# Designing a nanobody against an NADH-flavin reductase

The starting design is a 113-residue nanobody, and its target is an NADH-flavin reductase from Betaproteobacteria, possibly a single domain of it. All structures and outcomes here are computed, not measured.

Target sequence: MVVGGAGSLEVAPGVQLVDTPEFPEQWKASALGAREALNLLRAETELNWTLLSPSAMLQPGQRTGQFRLGKDQLLVDAEGNSHISVEDYAVAMIDELEKGEHPRSRFTVGY

Starting nanobody: QVQLVESGGGLVQPGRSLRLSCAASGYDDYFSYMAWYRQAPGKQRELVASIYGNFYTLYADSVKGRFTISRDNGKNTVYLQMNSLKPEDTAVYYCNVDFDDYWGQGTQVTVSS

Numbering is sequential along each chain, not by an antibody scheme. The nanobody sits mainly on two target loops. Its Tyr33 (CDR1) and Phe99 (CDR3) cover target Ala12 and Pro13, while its Tyr30 (CDR1) rests on Val76, Ala78 and Gly80. From CDR2, Tyr52 lies against target Val11, Leu74 and Val76, with Asn54 and Tyr56 adding contacts nearby. All mutations are in the nanobody.

## 1. Positions 55 and 98

Two changes are made: phenylalanine 55 to histidine and aspartate 98 to glutamate. The predicted outcome for binding is an improvement. Phe55, in CDR2, only grazes target Glu22, whereas the polar ring of His55 hydrogen-bonds to Asn81. Neither acid at CDR3 position 98 holds a steady contact. The new bond may explain the gain, though neither mutation is tested alone. Both carry forward.

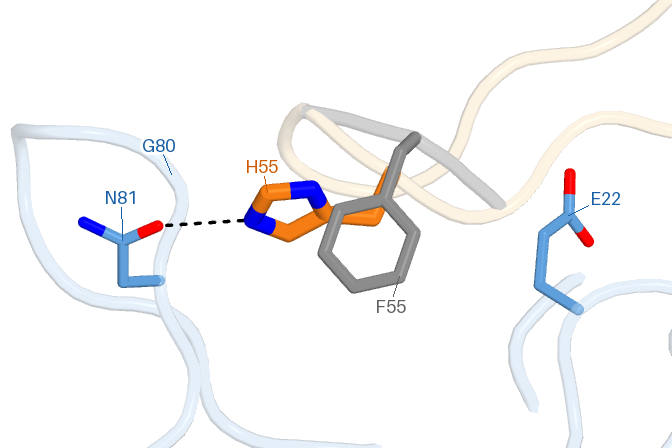
Phenylalanine 55 (old, gray) to histidine (new, orange), with target Glu22, Gly80 and Asn81 in blue. These views use one predicted model apiece and draw its polar contacts as dashes; some don't hold up in repeat predictions, and the text doesn't count them.

## 2. Positions 54 and 56

The variant with asparagine 54 to aspartate and tyrosine 56 to lysine is predicted to bind far less strongly than the best design so far. Tyr56 lies against target Leu17, Glu22 and Leu74, but flexible, charged Lys56 finds no lasting partner. The nanobody shifts, and Asp54 trades hydrogen bonds with target Glu79 and Gly80 for a backbone bond to Ala78. Both mutations are dropped.

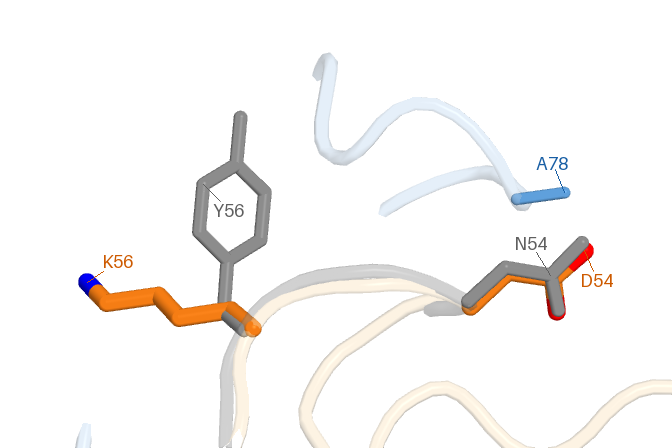
Asparagine 54 to aspartate and tyrosine 56 to lysine near target Ala78, with the old binder laid onto the new pose.

## 3. Positions 50, 53 and 56

Following serine 50 to valine, glycine 53 to valine and tyrosine 56 to arginine, the modelled complex is much less stable. No reliable placement emerges. Ser50 and Gly53 only brush the target, so branched valines may crowd CDR2, and Tyr56 again loses its ring. The effects cannot be separated, and none of the mutations is kept.

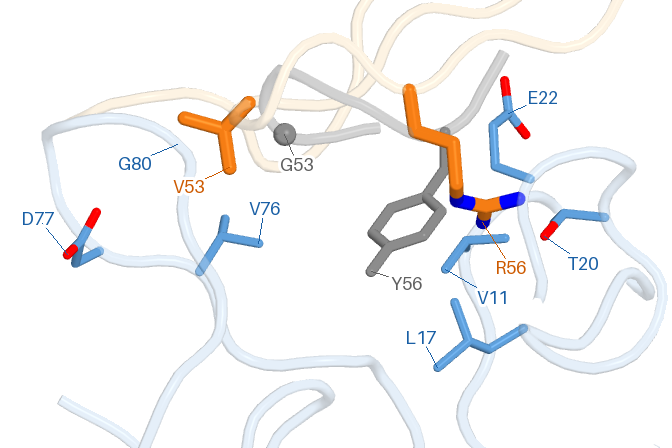
Tyrosine 56 to arginine and glycine 53 to valine, overlaid on the earlier pose near target Leu17, Glu22, Val76 and Gly80.

## 4. Positions 33, 55 and 99

For tyrosine 33 to leucine, histidine 55 to tyrosine and phenylalanine 99 to glutamine, we'd expect binding far weaker than that of the best design so far. The variant has no dependable pose. It replaces both rings covering target Ala12 and Pro13, along with the histidine bonded to Asn81, and any of these could matter.

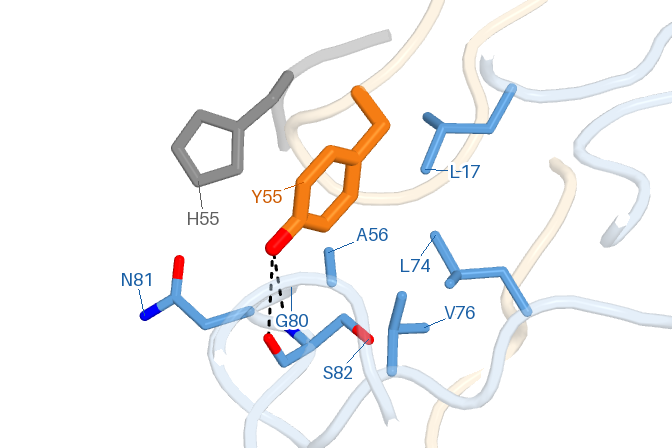
Histidine 55 to tyrosine, with target Val76, Gly80, Asn81 and Ser82.

## 5. Positions 32 and 55

Next come serine 32 to aspartate and histidine 55 to phenylalanine. The predicted outcome is a steep decline in binding, with no trustworthy pose. The starting design accommodates Phe55, so suspicion falls on Asp32, which would put a CDR1 charge near hydrophobic target Val76. This remains an inference.

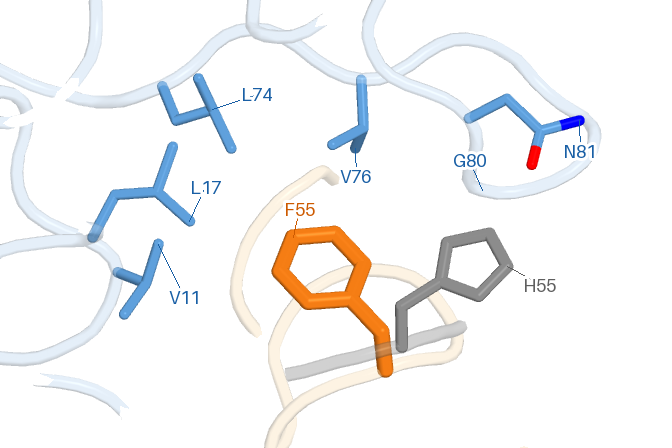
Histidine 55 to phenylalanine, with target Leu74, Val76, Gly80 and Asn81.

## 6. Positions 30 and 99

The variant with tyrosine 30 to glutamine and phenylalanine 99 to serine is predicted to bind less strongly. Tyr30 covers target Val76 and Ala78 to Gly80, while Phe99 covers Val11 to Pro13 and Gln73. Their polar replacements just skim Ala78 and Pro13, respectively, suggesting that too little surface is buried. The trial 1 design stays.

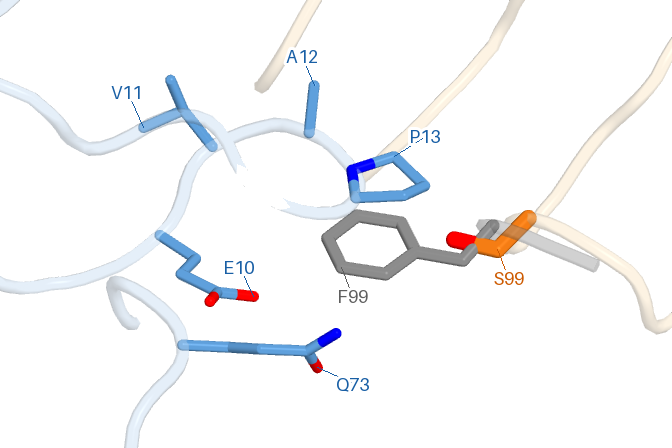
Phenylalanine 99 to serine, with target Val11, Ala12, Pro13 and Gln73.

## 7. Positions 52 and 55

Following tyrosine 52 to tryptophan and histidine 55 to lysine, the modelled complex is far less stable. Its arrangement is uncertain. Tyr52 fits among hydrophobic target residues and hydrogen-bonds to the Leu74 backbone, a fit that bulkier tryptophan may not reproduce. Lys55 could also contribute.

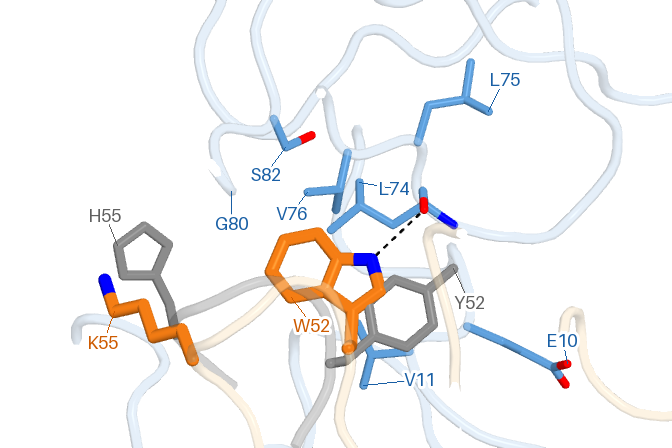
Tyrosine 52 to tryptophan and histidine 55 to lysine, with target Val11, Leu74, Val76 and Gly80.

## 8. Position 33

For tyrosine 33 to isoleucine, we'd expect much weaker binding than for the best design so far. No convincing pose is found. With these neighbours, a short, branched side chain apparently cannot replace the ring lying on target Ala12 and Pro13.

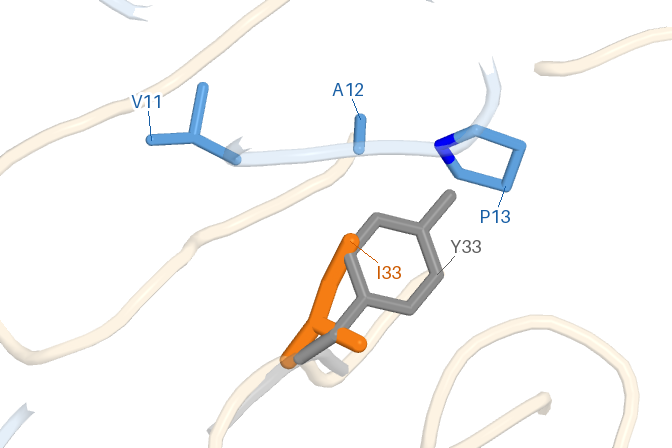
Tyrosine 33 to isoleucine, with target Val11, Ala12 and Pro13.

## 9. Position 52

One change is made: tyrosine 52 to phenylalanine. The predicted outcome for binding is a large decline. The ring still touches target Val11, Leu74 and Val76, but the hydrogen bond to the Leu74 backbone disappears. Only a hydroxyl is removed, so that bond is very likely an anchor.

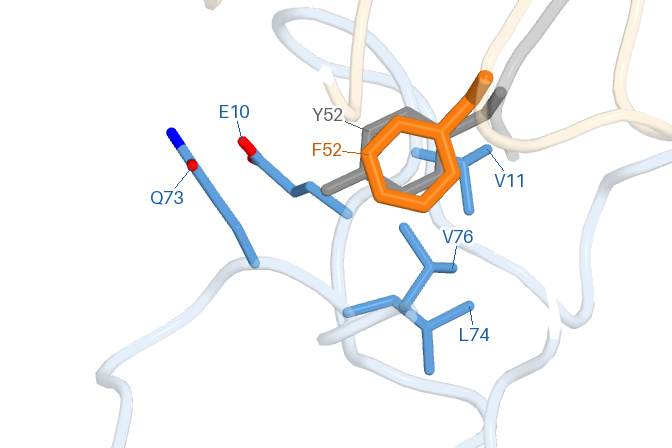
Tyrosine 52 to phenylalanine, with target Val11, Leu74 and Val76.

## 10. Positions 52 and 58

The variant with tyrosine 52 to phenylalanine and leucine 58 to isoleucine is expected to bind much less strongly than the best design so far. Ile58, in CDR2, keeps leucine's contact with target Val15 but offers no rescue. The bond to target Leu74 is again missing, and nanobody Asn54 loses its backbone bond to Gly80.

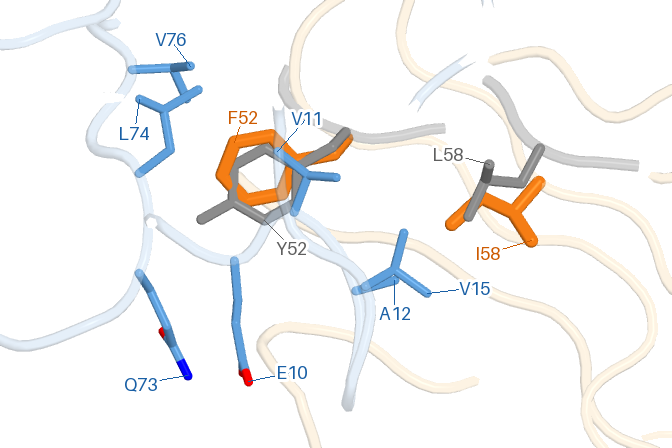
Tyrosine 52 to phenylalanine and leucine 58 to isoleucine, with target Val11, Val15, Leu74 and Val76.

## 11. Position 30

Following tyrosine 30 to histidine, the modelled complex is more stable. His30 touches less of the target loop, resting on Asp77 and Ala78, but hydrogen-bonds to the backbone of Val76 and Asp77. A ring with polar nitrogens seems well suited to this exposed backbone. This becomes the best design so far.

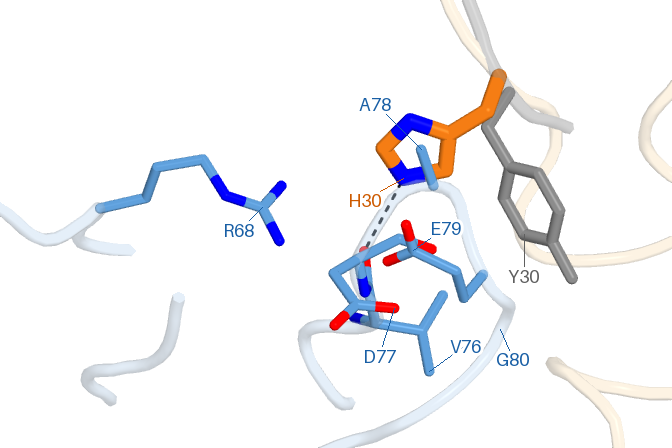
Tyrosine 30 to histidine, with target Val76, Asp77, Ala78 and Gly80.

## 12. Positions 30, 33 and 99

For histidine 30 to tyrosine, tyrosine 33 to isoleucine and phenylalanine 99 to leucine, we'd expect stronger binding than for the best design so far. The nanobody settles differently. Ile33 leaves target Pro13 and reaches Val11 and Gln73, while Leu99 gives up Val11 and Ala12 and gains Asp72. The backbone of Tyr30 bonds to target Arg68, and Ser32 bonds to the Val76 backbone, although Asn54 loses Glu79 and Gly80.

This sequence differs from the trial 8 variant only by Leu99. Leucine therefore makes Ile33 workable in the model, perhaps by letting the two side chains repack together. All three mutations carry forward.

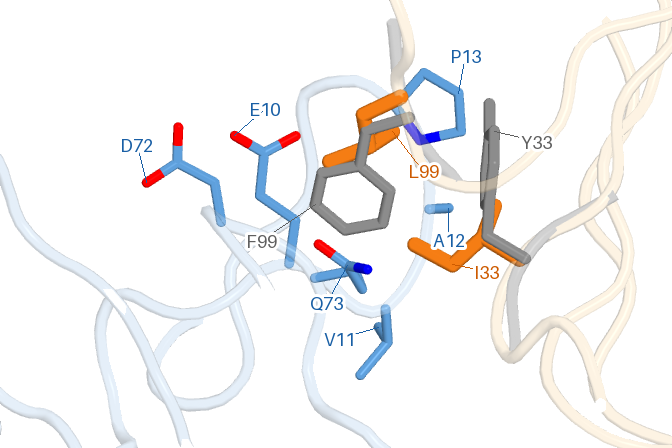
Phenylalanine 99 to leucine and tyrosine 33 to isoleucine near target Val11, Pro13, Asp72 and Gln73, with the old binder laid onto the new pose.

## 13. Positions 50 and 52

The mutations are serine 50 to tyrosine and tyrosine 52 to serine. The predicted outcome for binding is a sharp decline, without a settled pose. Ser50 now sits against target Pro13, where a ring may not fit. Ser52 has a hydroxyl, but is probably too short to reach the Leu74 backbone.

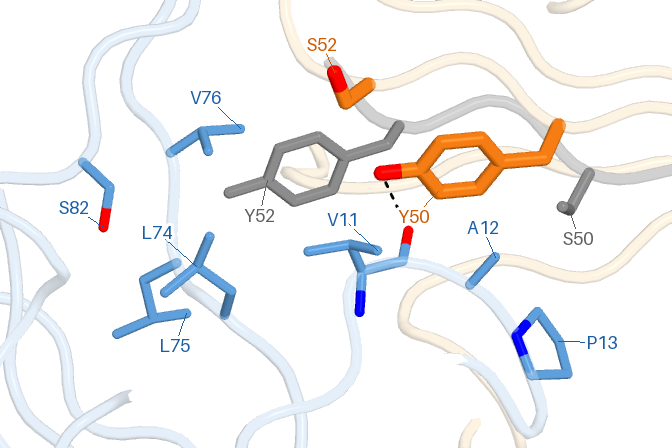
Tyrosine 52 to serine and serine 50 to tyrosine, with target Val11, Pro13, Leu74 and Val76.

## 14. Position 100

The aspartate 100 to arginine variant is predicted to bind far less strongly. It cannot be placed reliably. Asp100, in CDR3, forms a salt bridge with target Lys71, and reversing the charge presumably turns attraction into repulsion.

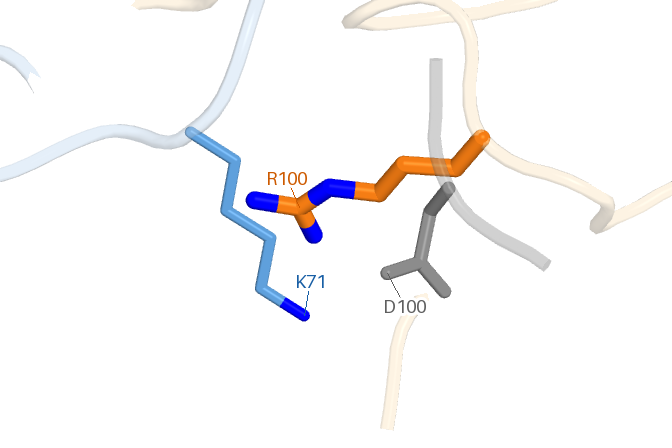
Aspartate 100 to arginine, with target Lys71.

## 15. Positions 50 and 52

Following serine 50 to threonine and tyrosine 52 to arginine, the modelled complex is much less stable. Thr50 adds target Ala12 to its Pro13 contact, and nanobody Asp101 gains a salt bridge with Lys71. However, Arg52 loses both packing and hydrogen bonding with target Leu74, and nanobody Ile33 and Leu58 leave Ala12. Losing the anchor likely outweighs the gains.

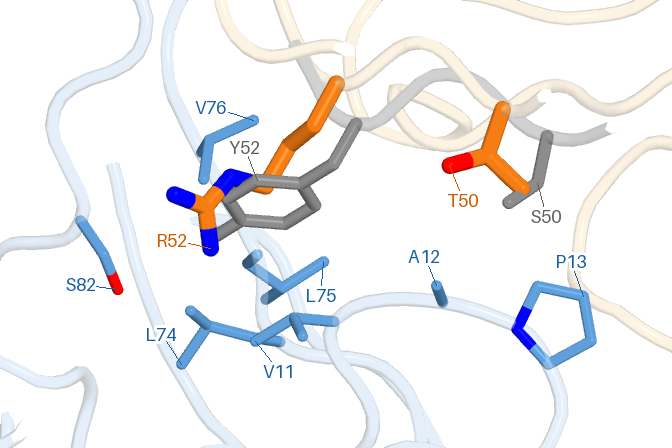
Tyrosine 52 to arginine and serine 50 to threonine, with target Ala12, Pro13, Leu74 and Val76.

## 16. Position 32

For serine 32 to methionine, we'd expect binding far weaker than that of the best design so far. No credible pose remains. Ser32 tucks against target Leu75 and bonds to the Val76 backbone. Methionine lacks the hydroxyl and is probably too long for this space.

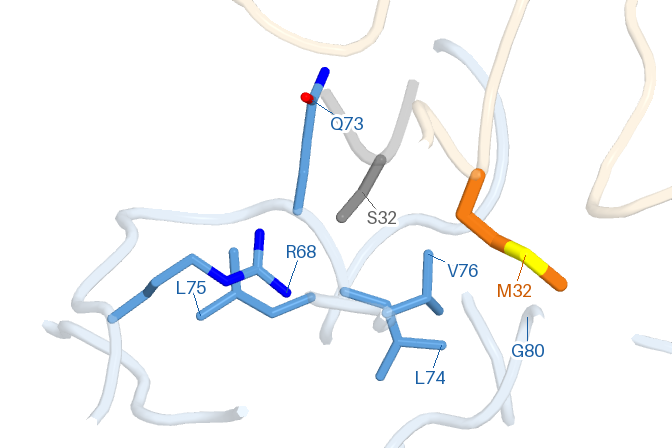
Serine 32 to methionine, with target Leu74, Leu75 and Val76.

## 17. Positions 98 and 99

Two changes are made: glutamate 98 to lysine and leucine 99 to tyrosine. The predicted outcome for binding is a large decline, with the pose unresolved. Glu98 rests on target Gln73, so lysine may bring a positive charge near Lys71. Tyr99 restores a ring alongside Ile33, echoing trial 8. Either could be responsible.

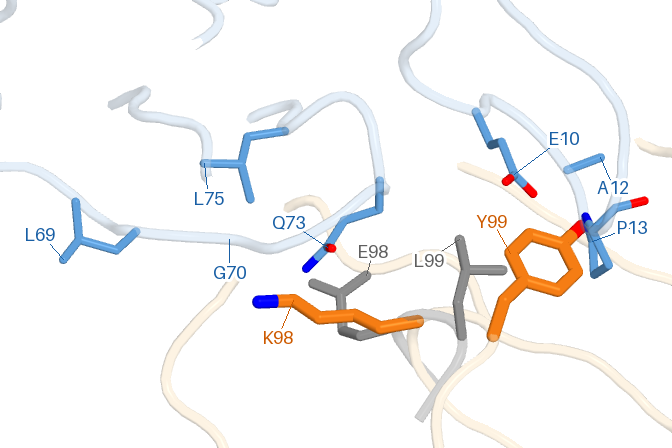
Leucine 99 to tyrosine and glutamate 98 to lysine, overlaid on the earlier pose near target Glu10, Pro13 and Gln73.

## The final design

The best design overall comes from trial 12. It differs from the start by Ile33, His55, Glu98 and Leu99, has a confidently modelled interface, and is predicted to bind far better.

Final nanobody: QVQLVESGGGLVQPGRSLRLSCAASGYDDYFSIMAWYRQAPGKQRELVASIYGNHYTLYADSVKGRFTISRDNGKNTVYLQMNSLKPEDTAVYYCNVELDDYWGQGTQVTVSS

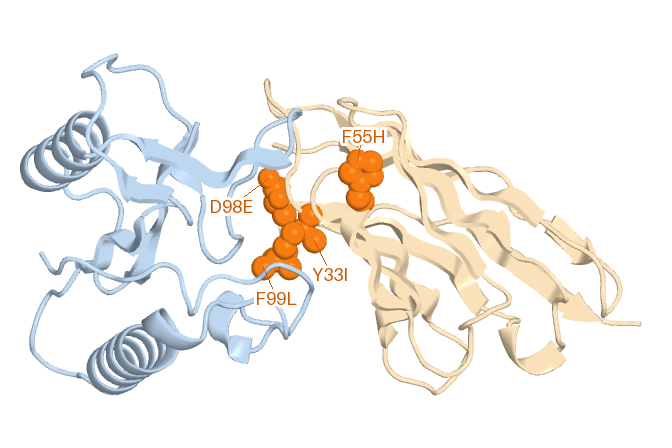
The final complex, with the target pale blue, the binder pale orange and side chains that differ from the start as orange spheres.

## What this target wants

The predictions favor a binder that covers target Val11 to Pro13 and hydrogen-bonds to the backbone from Leu74 to Val76. Nanobody Tyr52 is central, supplying both a ring and a hydroxyl. Position 32 favors a small polar serine, position 100 an acid facing target Lys71, and position 30 a tyrosine or histidine ring. Ile33 and Leu99 work as a hydrophobic pair, while Ser50 and framework Tyr37 and Leu47 surround target Pro13. Tyr56 and Leu58 complete the cover over that loop.

The predictions argue against replacing Tyr52, enlarging position 32, reversing the charge at 100, or pairing Ile33 with an aromatic residue at 99. Less certainly, since these mutations come only in combinations, they disfavor bulk at 50 and 53, positive charge at 56 and 98, and polar side chains at 99.